# Fitting an antibody to the helices of Ycf3

How does an antibody hold on to a surface crowded with glutamates? Carboxylates like to stay in water, so burying one calls for a positive charge or a hydrogen bond in return. Yet among them lie leucines, alanines and a few arginines, each with different needs. That is the problem posed by this helical face of photosystem I assembly protein Ycf3, from the Terrabacteria group.

Every structure and every verdict on binding here comes from computation, with no experimental measurement behind it.

Our target: MMNADELQKEGLRLFQEGLYDEAAQRFSEALEHFAEEGREIEAGEMLNNIALIRRKQSRWPEAVASLEEARRVFVRLGDKSREAQVLGNLGSVYASMGRRDEAIPAWQTAIATFAELEDNQRQGETLLALGVALFKNGQREAGFAAYQAGIQLVENPTPMQKFTRMLLALQMRVFGVR

Our starting antibody Fv: VH: EVQLQESGPSLVKPSQTLSLTCSVTGDSLLYYRVSWIRKFPGNKLEYMGYIGHEGRTFYHPSLKSRISITRDTSKNQYYLQLNSVTTEDTATYYCASYGRGVWGAGTTVTVSS VL: DIVLTQSPATLSVTPGDSVSLSCRASQSVDKKLHWYQQKSHESPRLLIKYATELMSGIPSRFSGSGSGTDFTLSINSVETEDFGMYFCQQSYTDLLTFGGGTKLEIK

The predicted pose of the binder on its target:
């Protein structure tokens, strides 16, 4: 019988292998054990992980329900960083559902919280998500501003993110004051 | 805050099925195990089993042949069935969520002719 | 099955006394040993989880110690509200088991 930590590790392995139903089952088992052991932070993390799987499966109502429970757990614990991470994920699920009226406020609240915590990396990543969604919504100016702000805050940019930062710098030099 | 309350008959005849309901109010226990525990005359506690997030159950080996734990998530209710009861099943029955640190008030069931 | 043996079965004390309750497991349960209080006509109340972690809202006169097979619940300066039954419970296996209990009563 696997303990909660072993179940969590197995769930992550299965998720990386694309075995989503099996991964969700392992995370659900780990969640139950973590909750009963009083490891409430880890229980909330399992709820978040289950929600990400449900999002990958386009099972939107289940993804939202799991993230809302994770949010309640982290609010109860006073864990603002994890609460904001859950809000960011909730924004992404709402965006996948086409519900921008709910996605944008969730991301904006998460961004404000990460700024307060001086968590530049997560603030930047959430700004990138917001920017992409605004571009897709036709809000080009707001989307560009959010994406540009996010790129400047991300500490370990992907090669594509690095390229985008370079293009923004060139754009400002060509079209801006110079 | 979550609250649990057991309900059902206080008197059951031998050989009948004992059926109890655990009603959950104030919050949901959807993602958590809900357990049934009983206390015999003489204060001995026995863990009977649980139902988990995806409906998986665990039963005490001595009860496995005659116990069933089920739920209705839309009603936020959990159910215990214990078949073929005898006078030895006389006890106070509790539902509980260890993950939420909450117990019901308990309901006393007497098995007698 | 993991058997939990509690001693003494009954402990008679005067308010203000300090007491220790013992729980011995038939095999190691690591720190997965929990303490409950149950007063007459009430449901069990979790006092201490994982041998030593005092639950929120429980008075600081309660403390727990031990690991492996030998565990102790201590009550420093018993108050009248503390009288009742005390149970240990292990969660090392899925088949949870309880000790037989210690009755704390007024002398």
């Amino acid at each position: 019988m696997m303990n909660a930590d072993e179940l969590q590790k197995e769930g992550l392995r299965l998720f990386q292998e694309g075995l989503y139903d099996e991964a969700a089952q392992r995370f659900s088992e780990a969640l139950e054990h973590f909750a009963e052991e009083g490891r409430e932070i880890e229980a909330g993390e399992m709820l978040n992980n289950i929600a990400l799987i449900r999002r990958k499966q386009s099972r939107w109502p289940e993804a939202v329900a799991s993230l809302e429970e994770a949010r309640r757990v982290f609010v109860r614990l006073g864990d603002k960083s994890r609460e904001a991470q859950v809000l960011g994920n909730l924004g992404s699920v709402y965006a996948s559902m086409g519900r921008r009226d709910e996605a944008i406020p969730a991301w904006q609240t998460a961004i404000a919280t990460f700024a307060e915590l001086e968590d530049n990396q997560r603030q930047g990543e959430t700004l990138l998500a917001l920017g992409v969604a605004l571009f897709k919504n036709g809000q080009r100016e707001a989307g560009f501003a959010a994406y540009q702000a996010g790129i400047q805050l991300v500490e370990n940019p992907t090669p594509m993110q690095k390229f985008t930062r370079m293009l923004l710098a060139l754009q400002m030099r060509v079209f801006g004051v110079r | 805050e979550v609250q649990l309350q057991e309900s059902g008959p206080s008197l059951v005849k031998p050989s009948q099925t004992l059926s109890l309901t655990c009603s959950v109010t104030g919050d949901s226990l959807l993602y958590y195990r809900v357990s049934w525990i009983r206390k015999f005359p003489g204060n001995k506690l026995e863990y009977m089993g649980y139902i988990g997030h995806e409906g998986r159950t665990f039963y005490h080996p001595s009860l496995k042949s005659r116990i069933s734990i089920t739920r209705d998530t839309s009603k936020n209710q959990y159910y215990l069935q214990l078949n073929s009861v005898t006078t030895e099943d006389t006890a106070t029955y509790y539902c509980a969520s260890y993950g939420r640190g909450v117990w019901g008030a308990g309901t006393t069931v007497t098995v007698s002719s | 099955d993991i058997v939990l043996t509690q001693s003494p079965a009954t402990l008679s004390v005067t308010p203000g006394d300090s007491v220790s309750l013992s729980c011995r497991a038939s095999q190691s349960v690591d720190k997965k040993l929990h303490w409950y209080q149950q007063k007459s006509h009430e449901s069990p109340r979790l006092l201490i989880k994982y041998a030593t972690e005092l639950m929120s809202g429980i008075p600081s006169r309660f403390s727990g110690s031990g690991s492996g097979t030998d565990f102790t619940l201590s009550i420093n300066s018993v108050e009248t509200e503390d009288f009742g039954m005390y149970f240990c419970q292990q969660s090392y296996t899925d088949l949870l088991t309880f000790g037989g209990g210690t009755k704390l009563e007024i002398k």

Numbering is sequential along each chain. Antibody residues are labelled heavy or light, and all others belong to the target. Each round alters the template, the best design so far.

At the outset, heavy Tyr31 and heavy Tyr32 of CDR-H1 lie against the helices around Ala35, Leu47 and Glu69. Heavy Arg33 and heavy Arg56 form salt bridges to nearby glutamates, and heavy His53 hydrogen-bonds to Ser28.

## Round 1

Relative to the template, heavy Asp27Tyr/Arg100Ala makes the predicted interaction neither stronger nor weaker. Two like-charge pairings disappear: heavy Asp27 near Glu69, and heavy Arg100 near Arg76. But the tyrosine only grazes Val73 and Arg76, and the pose shifts, costing heavy Arg33 its salt bridge to Glu36. Gains and losses may cancel, and we keep the starting design.

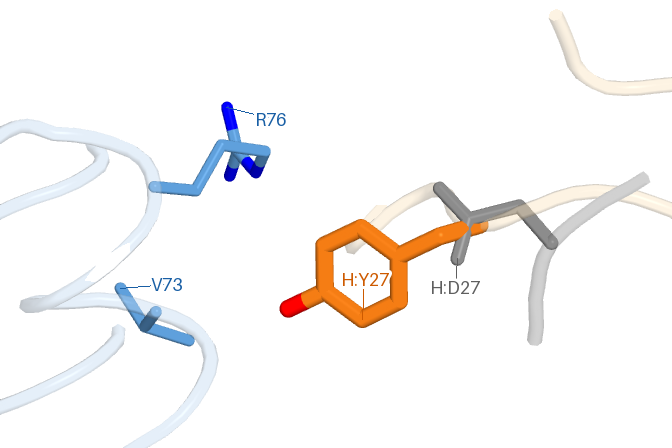
Heavy Asp27Tyr near Val73 and Arg76, the old binder laid onto the new pose, with the old side chain gray, the new orange and target residues blue. These views use one predicted model apiece and draw its polar contacts as dashes; the text goes by what most predictions agree on, which may be fewer bonds.

## Round 2

With heavy Arg33Ile/Gly99Leu, the binder is expected to bind far less tightly, and no reliable pose emerges. Isoleucine cannot replace the arginine's salt bridges to Glu32 and Glu36, while leucine adds bulk in CDR-H3 beside Ala35 and Glu36. Either could be responsible.

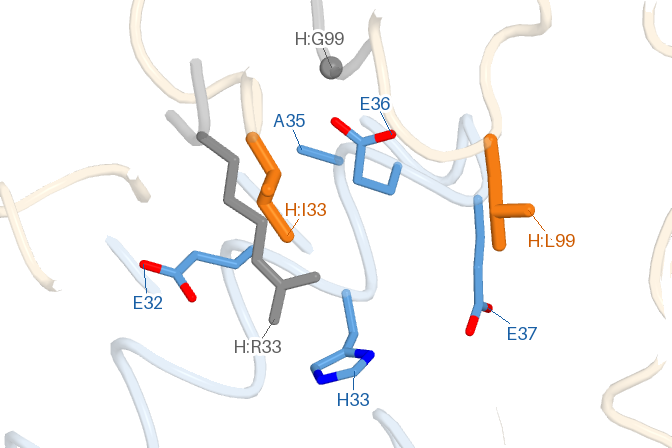
Heavy Arg33Ile/Gly99Leu with Glu32, Ala35 and Glu36.

## Round 3

If heavy Tyr32Asn/Gly99His goes ahead, the template is predicted to remain much the better binder. The variant cannot be placed with confidence. Asparagine lacks the ring that rested on Ala35 and reached Glu69 with a hydrogen bond, and heavy Gly99 again gains a side chain where space may be short.

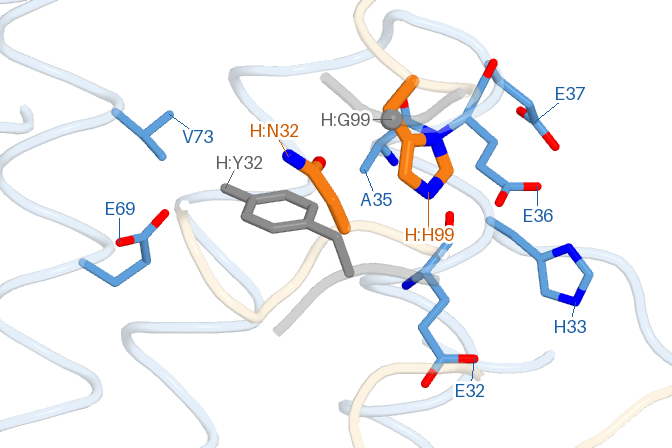
Heavy Tyr32Asn/Gly99His, laid onto the earlier pose, with Ala35, Glu36 and Glu69.

## Round 4

Next comes heavy Leu30Phe, and predicted binding improves. The leucine had no steady contact, whereas phenylalanine reaches Leu47 and Glu69. Heavy Tyr31 also trades Ser66 for Ala35 and Val73, and heavy Asp27 no longer sits close to Glu69. The larger ring probably helps by covering more nonpolar surface. This becomes our template.

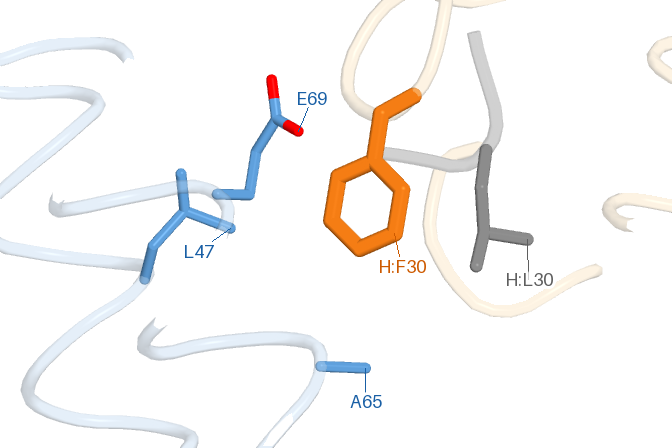
Heavy Leu30Phe with Leu47, Ala65 and Glu69.

## Round 5

Owing to heavy Tyr32Trp/Gly55Asp, the modelled complex strengthens. Tryptophan rests on Ala35 as tyrosine did, and the aspartate in CDR-H2 makes no lasting contact, though neighboring heavy Arg56 gains a hydrogen bond to Ser28. A broader ring or a reshaped loop might help; we cannot separate them. Both substitutions carry forward.

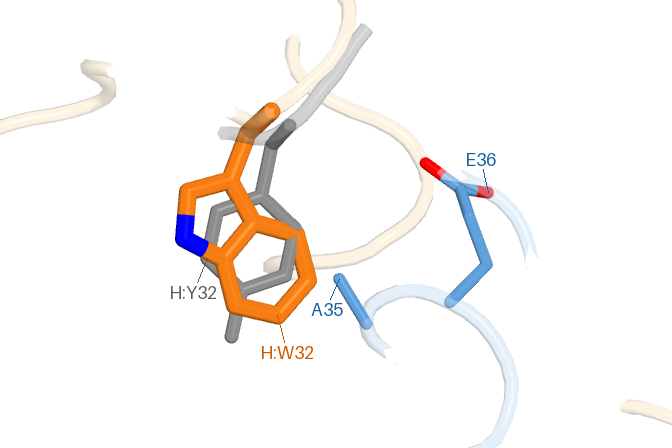
Heavy Tyr32Trp with Ala35 and Glu36.

## Round 6

Heavy Gly52Ser/light Tyr50Val, compared with the template, is predicted to reduce affinity sharply, leaving no dependable pose. The glycine only brushed Glu32, and the tyrosine Glu36 and Glu37. Such faint contacts explain little, although glycine may permit a loop shape that other residues resist.

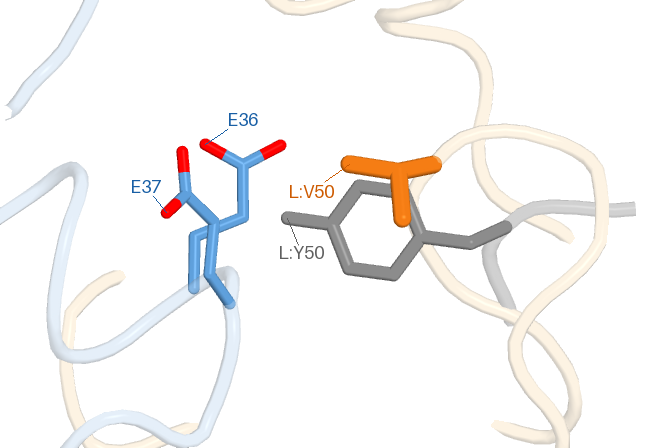
Light Tyr50Val with Glu36 and Glu37.

## Round 7

Relative to the template, heavy Tyr31Arg makes the predicted interaction weaker. The tyrosine lay across Leu31, Ala35, Leu47, Glu69 and Val73; arginine finds no steady partner, even on this acidic surface. The pose shifts, and heavy Phe30 leaves Leu47. Heavy Asp27 gains a salt bridge to Arg76 and heavy Leu29 reaches Val73, apparently without making up the difference.

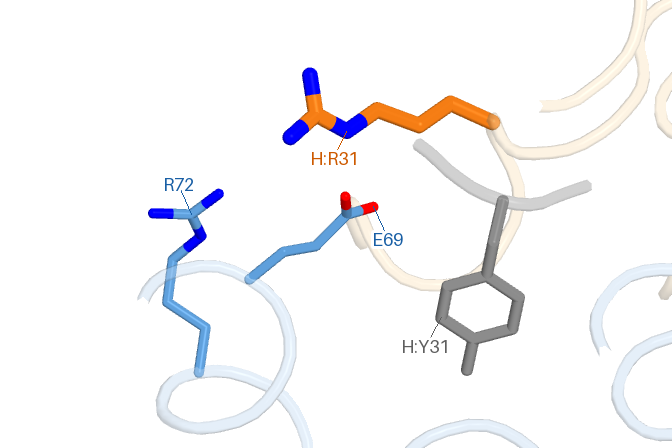
Heavy Tyr31Arg near Glu69 and Arg72, the old binder laid onto the new pose.

## Round 8

With heavy Tyr98Phe, the binder is expected to bind about as tightly. The tyrosine only skimmed Glu36, and phenylalanine has no stable contact, so the hydroxyl seems to matter little in this pose. The template keeps its tyrosine.

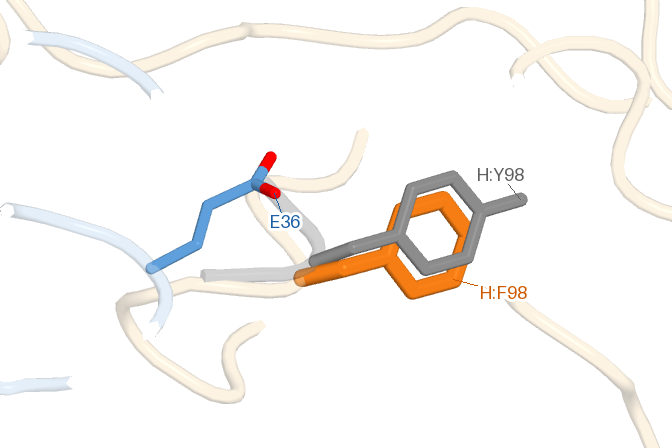
Heavy Tyr98Phe with Glu36.

## Round 9

If heavy Phe30Arg/Gly99Lys goes ahead, the template is predicted to be the better binder by far. No trustworthy pose is found. Arginine puts charge where a ring covered Leu47 and Ala65, and lysine replaces a glycine whose backbone hydrogen-bonded to Glu36. Adding positive charge is evidently not enough.

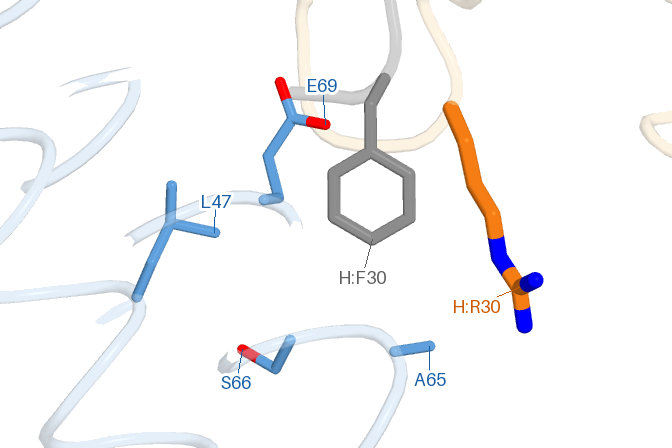
Heavy Phe30Arg with Leu47, Ala65 and Glu69.

## Round 10

We turn to heavy His53Glu/light Lys49His, and predicted binding deteriorates badly, with no convincing pose. Heavy His53 hydrogen-bonded to Ser28 and lay against Leu31 and Glu32, where a carboxylate would plausibly be repelled. The light-chain substitution also removes a framework positive charge near Glu36, so the blame may be shared.

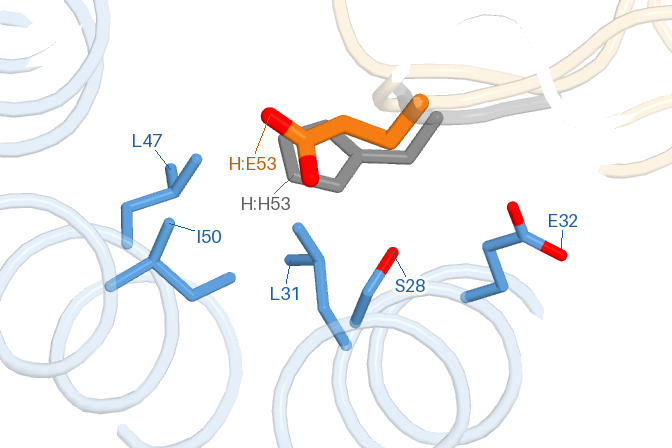
Heavy His53Glu, laid onto the earlier pose, with Ser28, Leu31 and Glu32.

## Round 11

Owing to heavy Ser28Lys/Gly52Tyr, the modelled complex weakens greatly and its pose becomes uncertain. The original residues had only glancing contacts, with Glu69 and Glu32 respectively. A tyrosine may simply not fit in the glycine's place, though the lysine's part is unknown.

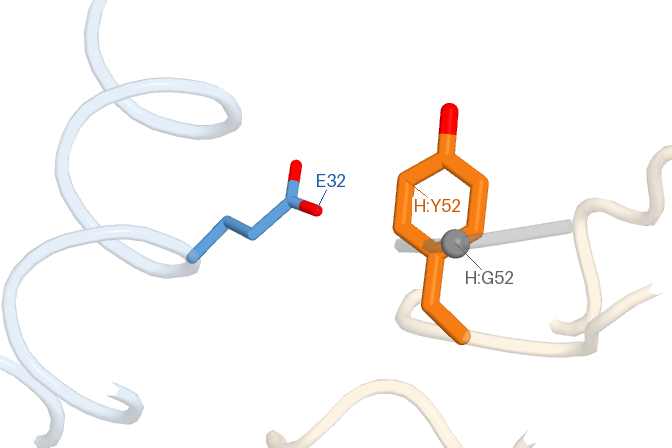
Heavy Gly52Tyr with Glu32.

## Round 12

Heavy Gly52His/light Tyr50Arg, compared with the template, is predicted to reduce affinity greatly. The antibody adopts a different pose, with the histidine hydrogen-bonded to the Ser28 backbone and the arginine against Glu36 and Glu37. These contacts look attractive, but they may come at the expense of the overall fit.

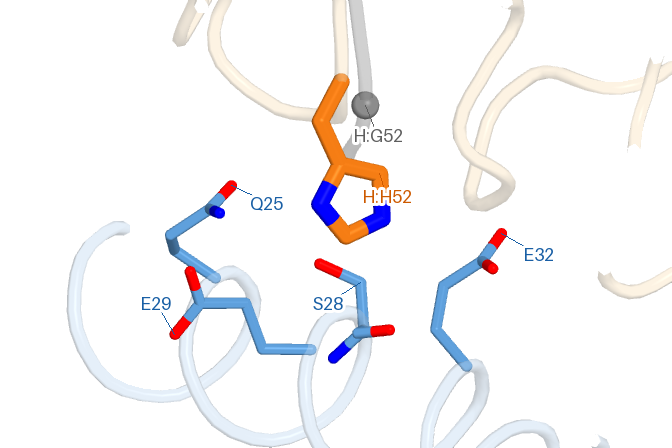
Heavy Gly52His with Ser28, Glu29 and Glu32, the old binder laid onto the new pose.

## Round 13

Relative to the template, heavy His53Phe makes the predicted interaction weaker. Phenylalanine nestles against Leu31, Leu47 and Ile50 but gives up the hydrogen bonds to Ser28 and Glu32. Heavy Phe30 loses Leu47, and heavy Glu54 approaches the like-charged Glu62. This position seems to need a ring that can also hydrogen-bond.

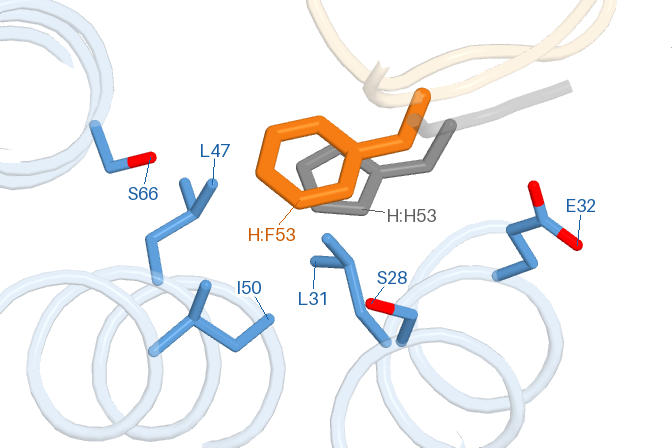
Heavy His53Phe with Ser28, Leu31, Leu47 and Ile50.

## Round 14

With heavy Tyr31Ile/light Glu53Thr, the binder is expected to bind more tightly. Neither new side chain holds a steady contact. Instead the pose shifts: heavy Phe30 leaves Leu47, heavy Leu29 meets Arg72 and Val73, and heavy Asp27 pairs with Arg76.

Round 7 produced a similar shift with the opposite outcome, so these changes alone do not explain the gain. Isoleucine may suit the rearranged loop better than arginine, or shedding a light-chain negative charge may help against an acidic target. Both substitutions join the template.

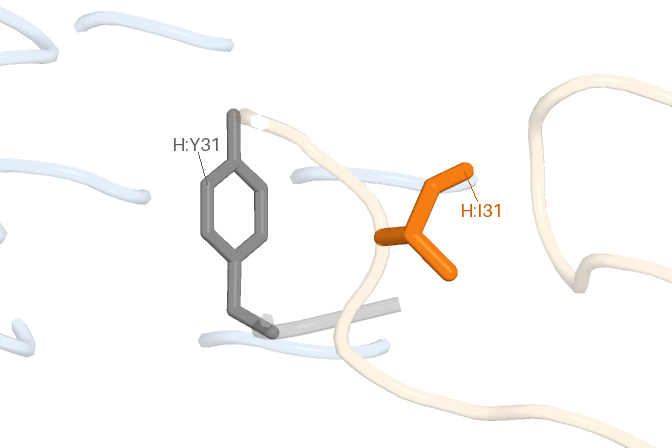
Heavy Tyr31Ile, the old binder laid onto the new pose, with no target residue close enough to draw.

## Round 15

If heavy Phe30Leu/Trp32Tyr goes ahead, the template is predicted to remain far the better binder. In its shifted pose, heavy Trp32 spans Leu31, Ala35, Ala43, Leu47 and Val73 and hydrogen-bonds to Glu69, while heavy Phe30 lies on Glu40, Val73 and Arg76. Restoring the original residues moves the pose again. Tyrosine retains only Ala35 of that patch, despite new hydrogen bonds to Glu40 and Arg76, and leucine touches just Glu69. Together, the larger rings appear to anchor the loop.

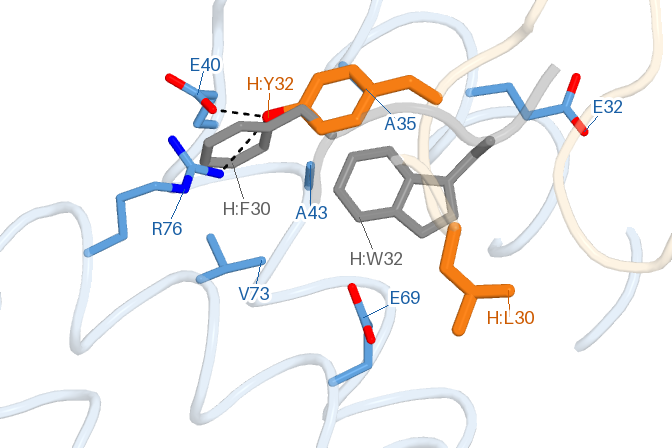
Heavy Phe30Leu/Trp32Tyr with Ala35, Glu40, Glu69, Val73 and Arg76.

## Round 16

Now we take heavy Asp27Leu/light Tyr50Arg, and predicted binding deteriorates. Leucine still touches Arg76 but cannot form the aspartate's salt bridge. Arginine gains a salt bridge to Glu36, where the tyrosine already hydrogen-bonded and packed. That trade seems a poor one, though either substitution could carry the cost.

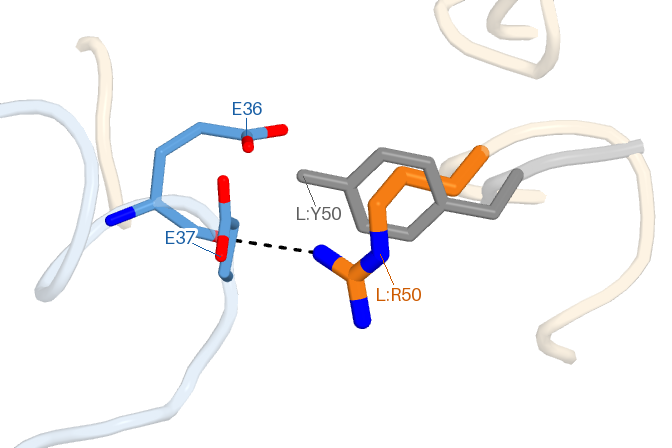
Light Tyr50Arg with Glu36 and Glu37.

## Round 17

Owing to heavy Tyr50Arg/light Thr93Ser, the modelled complex weakens. The heavy-chain tyrosine grazed Glu32, and its replacement finds no lasting partner; serine, like threonine, just brushes Met1. Heavy Arg33 gains a salt bridge to Glu36, but heavy His53 loses Leu47 and heavy Tyr98 loses its hydrogen bond to His33. The harm looks indirect.

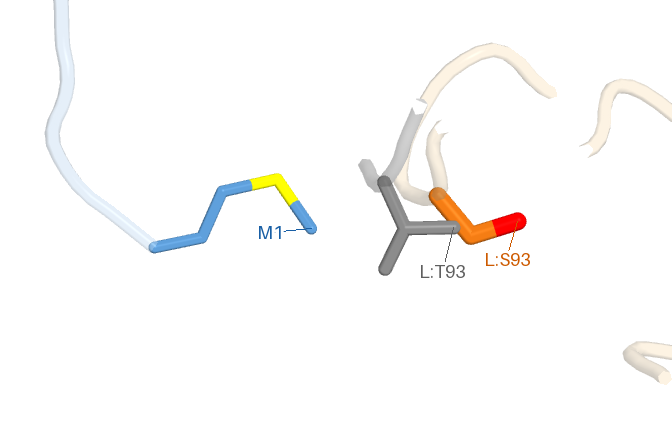
Light Thr93Ser with Met1.

## What this target asks of a binder

The best design comes from round 14 and is predicted to bind far better than the start. It carries heavy Leu30Phe/Tyr31Ile/Tyr32Trp/Gly55Asp and light Glu53Thr.

Its sequence: VH: EVQLQESGPSLVKPSQTLSLTCSVTGDSLFIWRVSWIRKFPGNKLEYMGYIGHEDRTFYHPSLKSRISITRDTSKNQYYLQLNSVTTEDTATYYCASYGRGVWGAGTTVTVSS VL: DIVLTQSPATLSVTPGDSVSLSCRASQSVDKKLHWYQQKSHESPRLLIKYATTLMSGIPSRFSGSGSGTDFTLSINSVETEDFGMYFCQQSYTDLLTFGGGTKLEIK

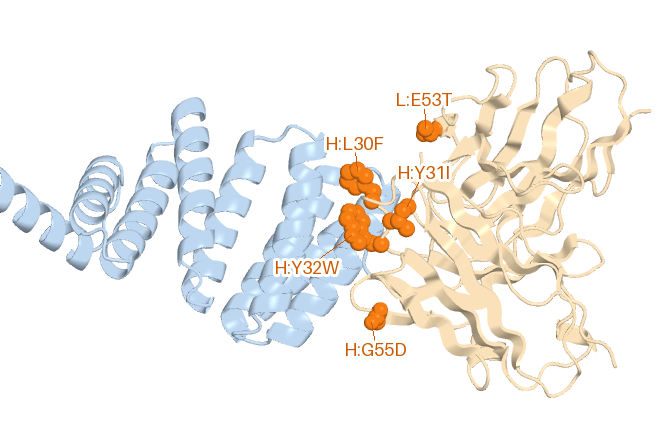
The final complex, target pale blue and binder pale orange, with side chains that differ from the start as orange spheres.

The predictions favor a large hydrophobic anchor in CDR-H1: heavy Trp32 on the patch around Ala35, Leu47 and Val73, with heavy Phe30 and heavy Leu29 continuing toward Arg76. Beside it they favor a polar ring, heavy His53, that both covers Leu31 and hydrogen-bonds to Ser28.

Around this core, the favored design matches charges locally. Heavy Arg33 and heavy Arg56 pair with Glu32, heavy Arg100 with Glu40, heavy Asp27 with Arg76, and heavy Glu54 with Arg54. Heavy Tyr98 and light Tyr50 add aromatic packing and hydrogen bonds around His33 and Glu36. Most of these contacts were never tested singly.

The predictions argue against shrinking the anchoring rings together, making heavy His53 acidic or purely hydrophobic, and adding arginine or lysine merely because the target is acidic. They also favor leaving heavy Gly52 and heavy Gly99 alone: every variant replacing either fared far worse, though always alongside a second substitution.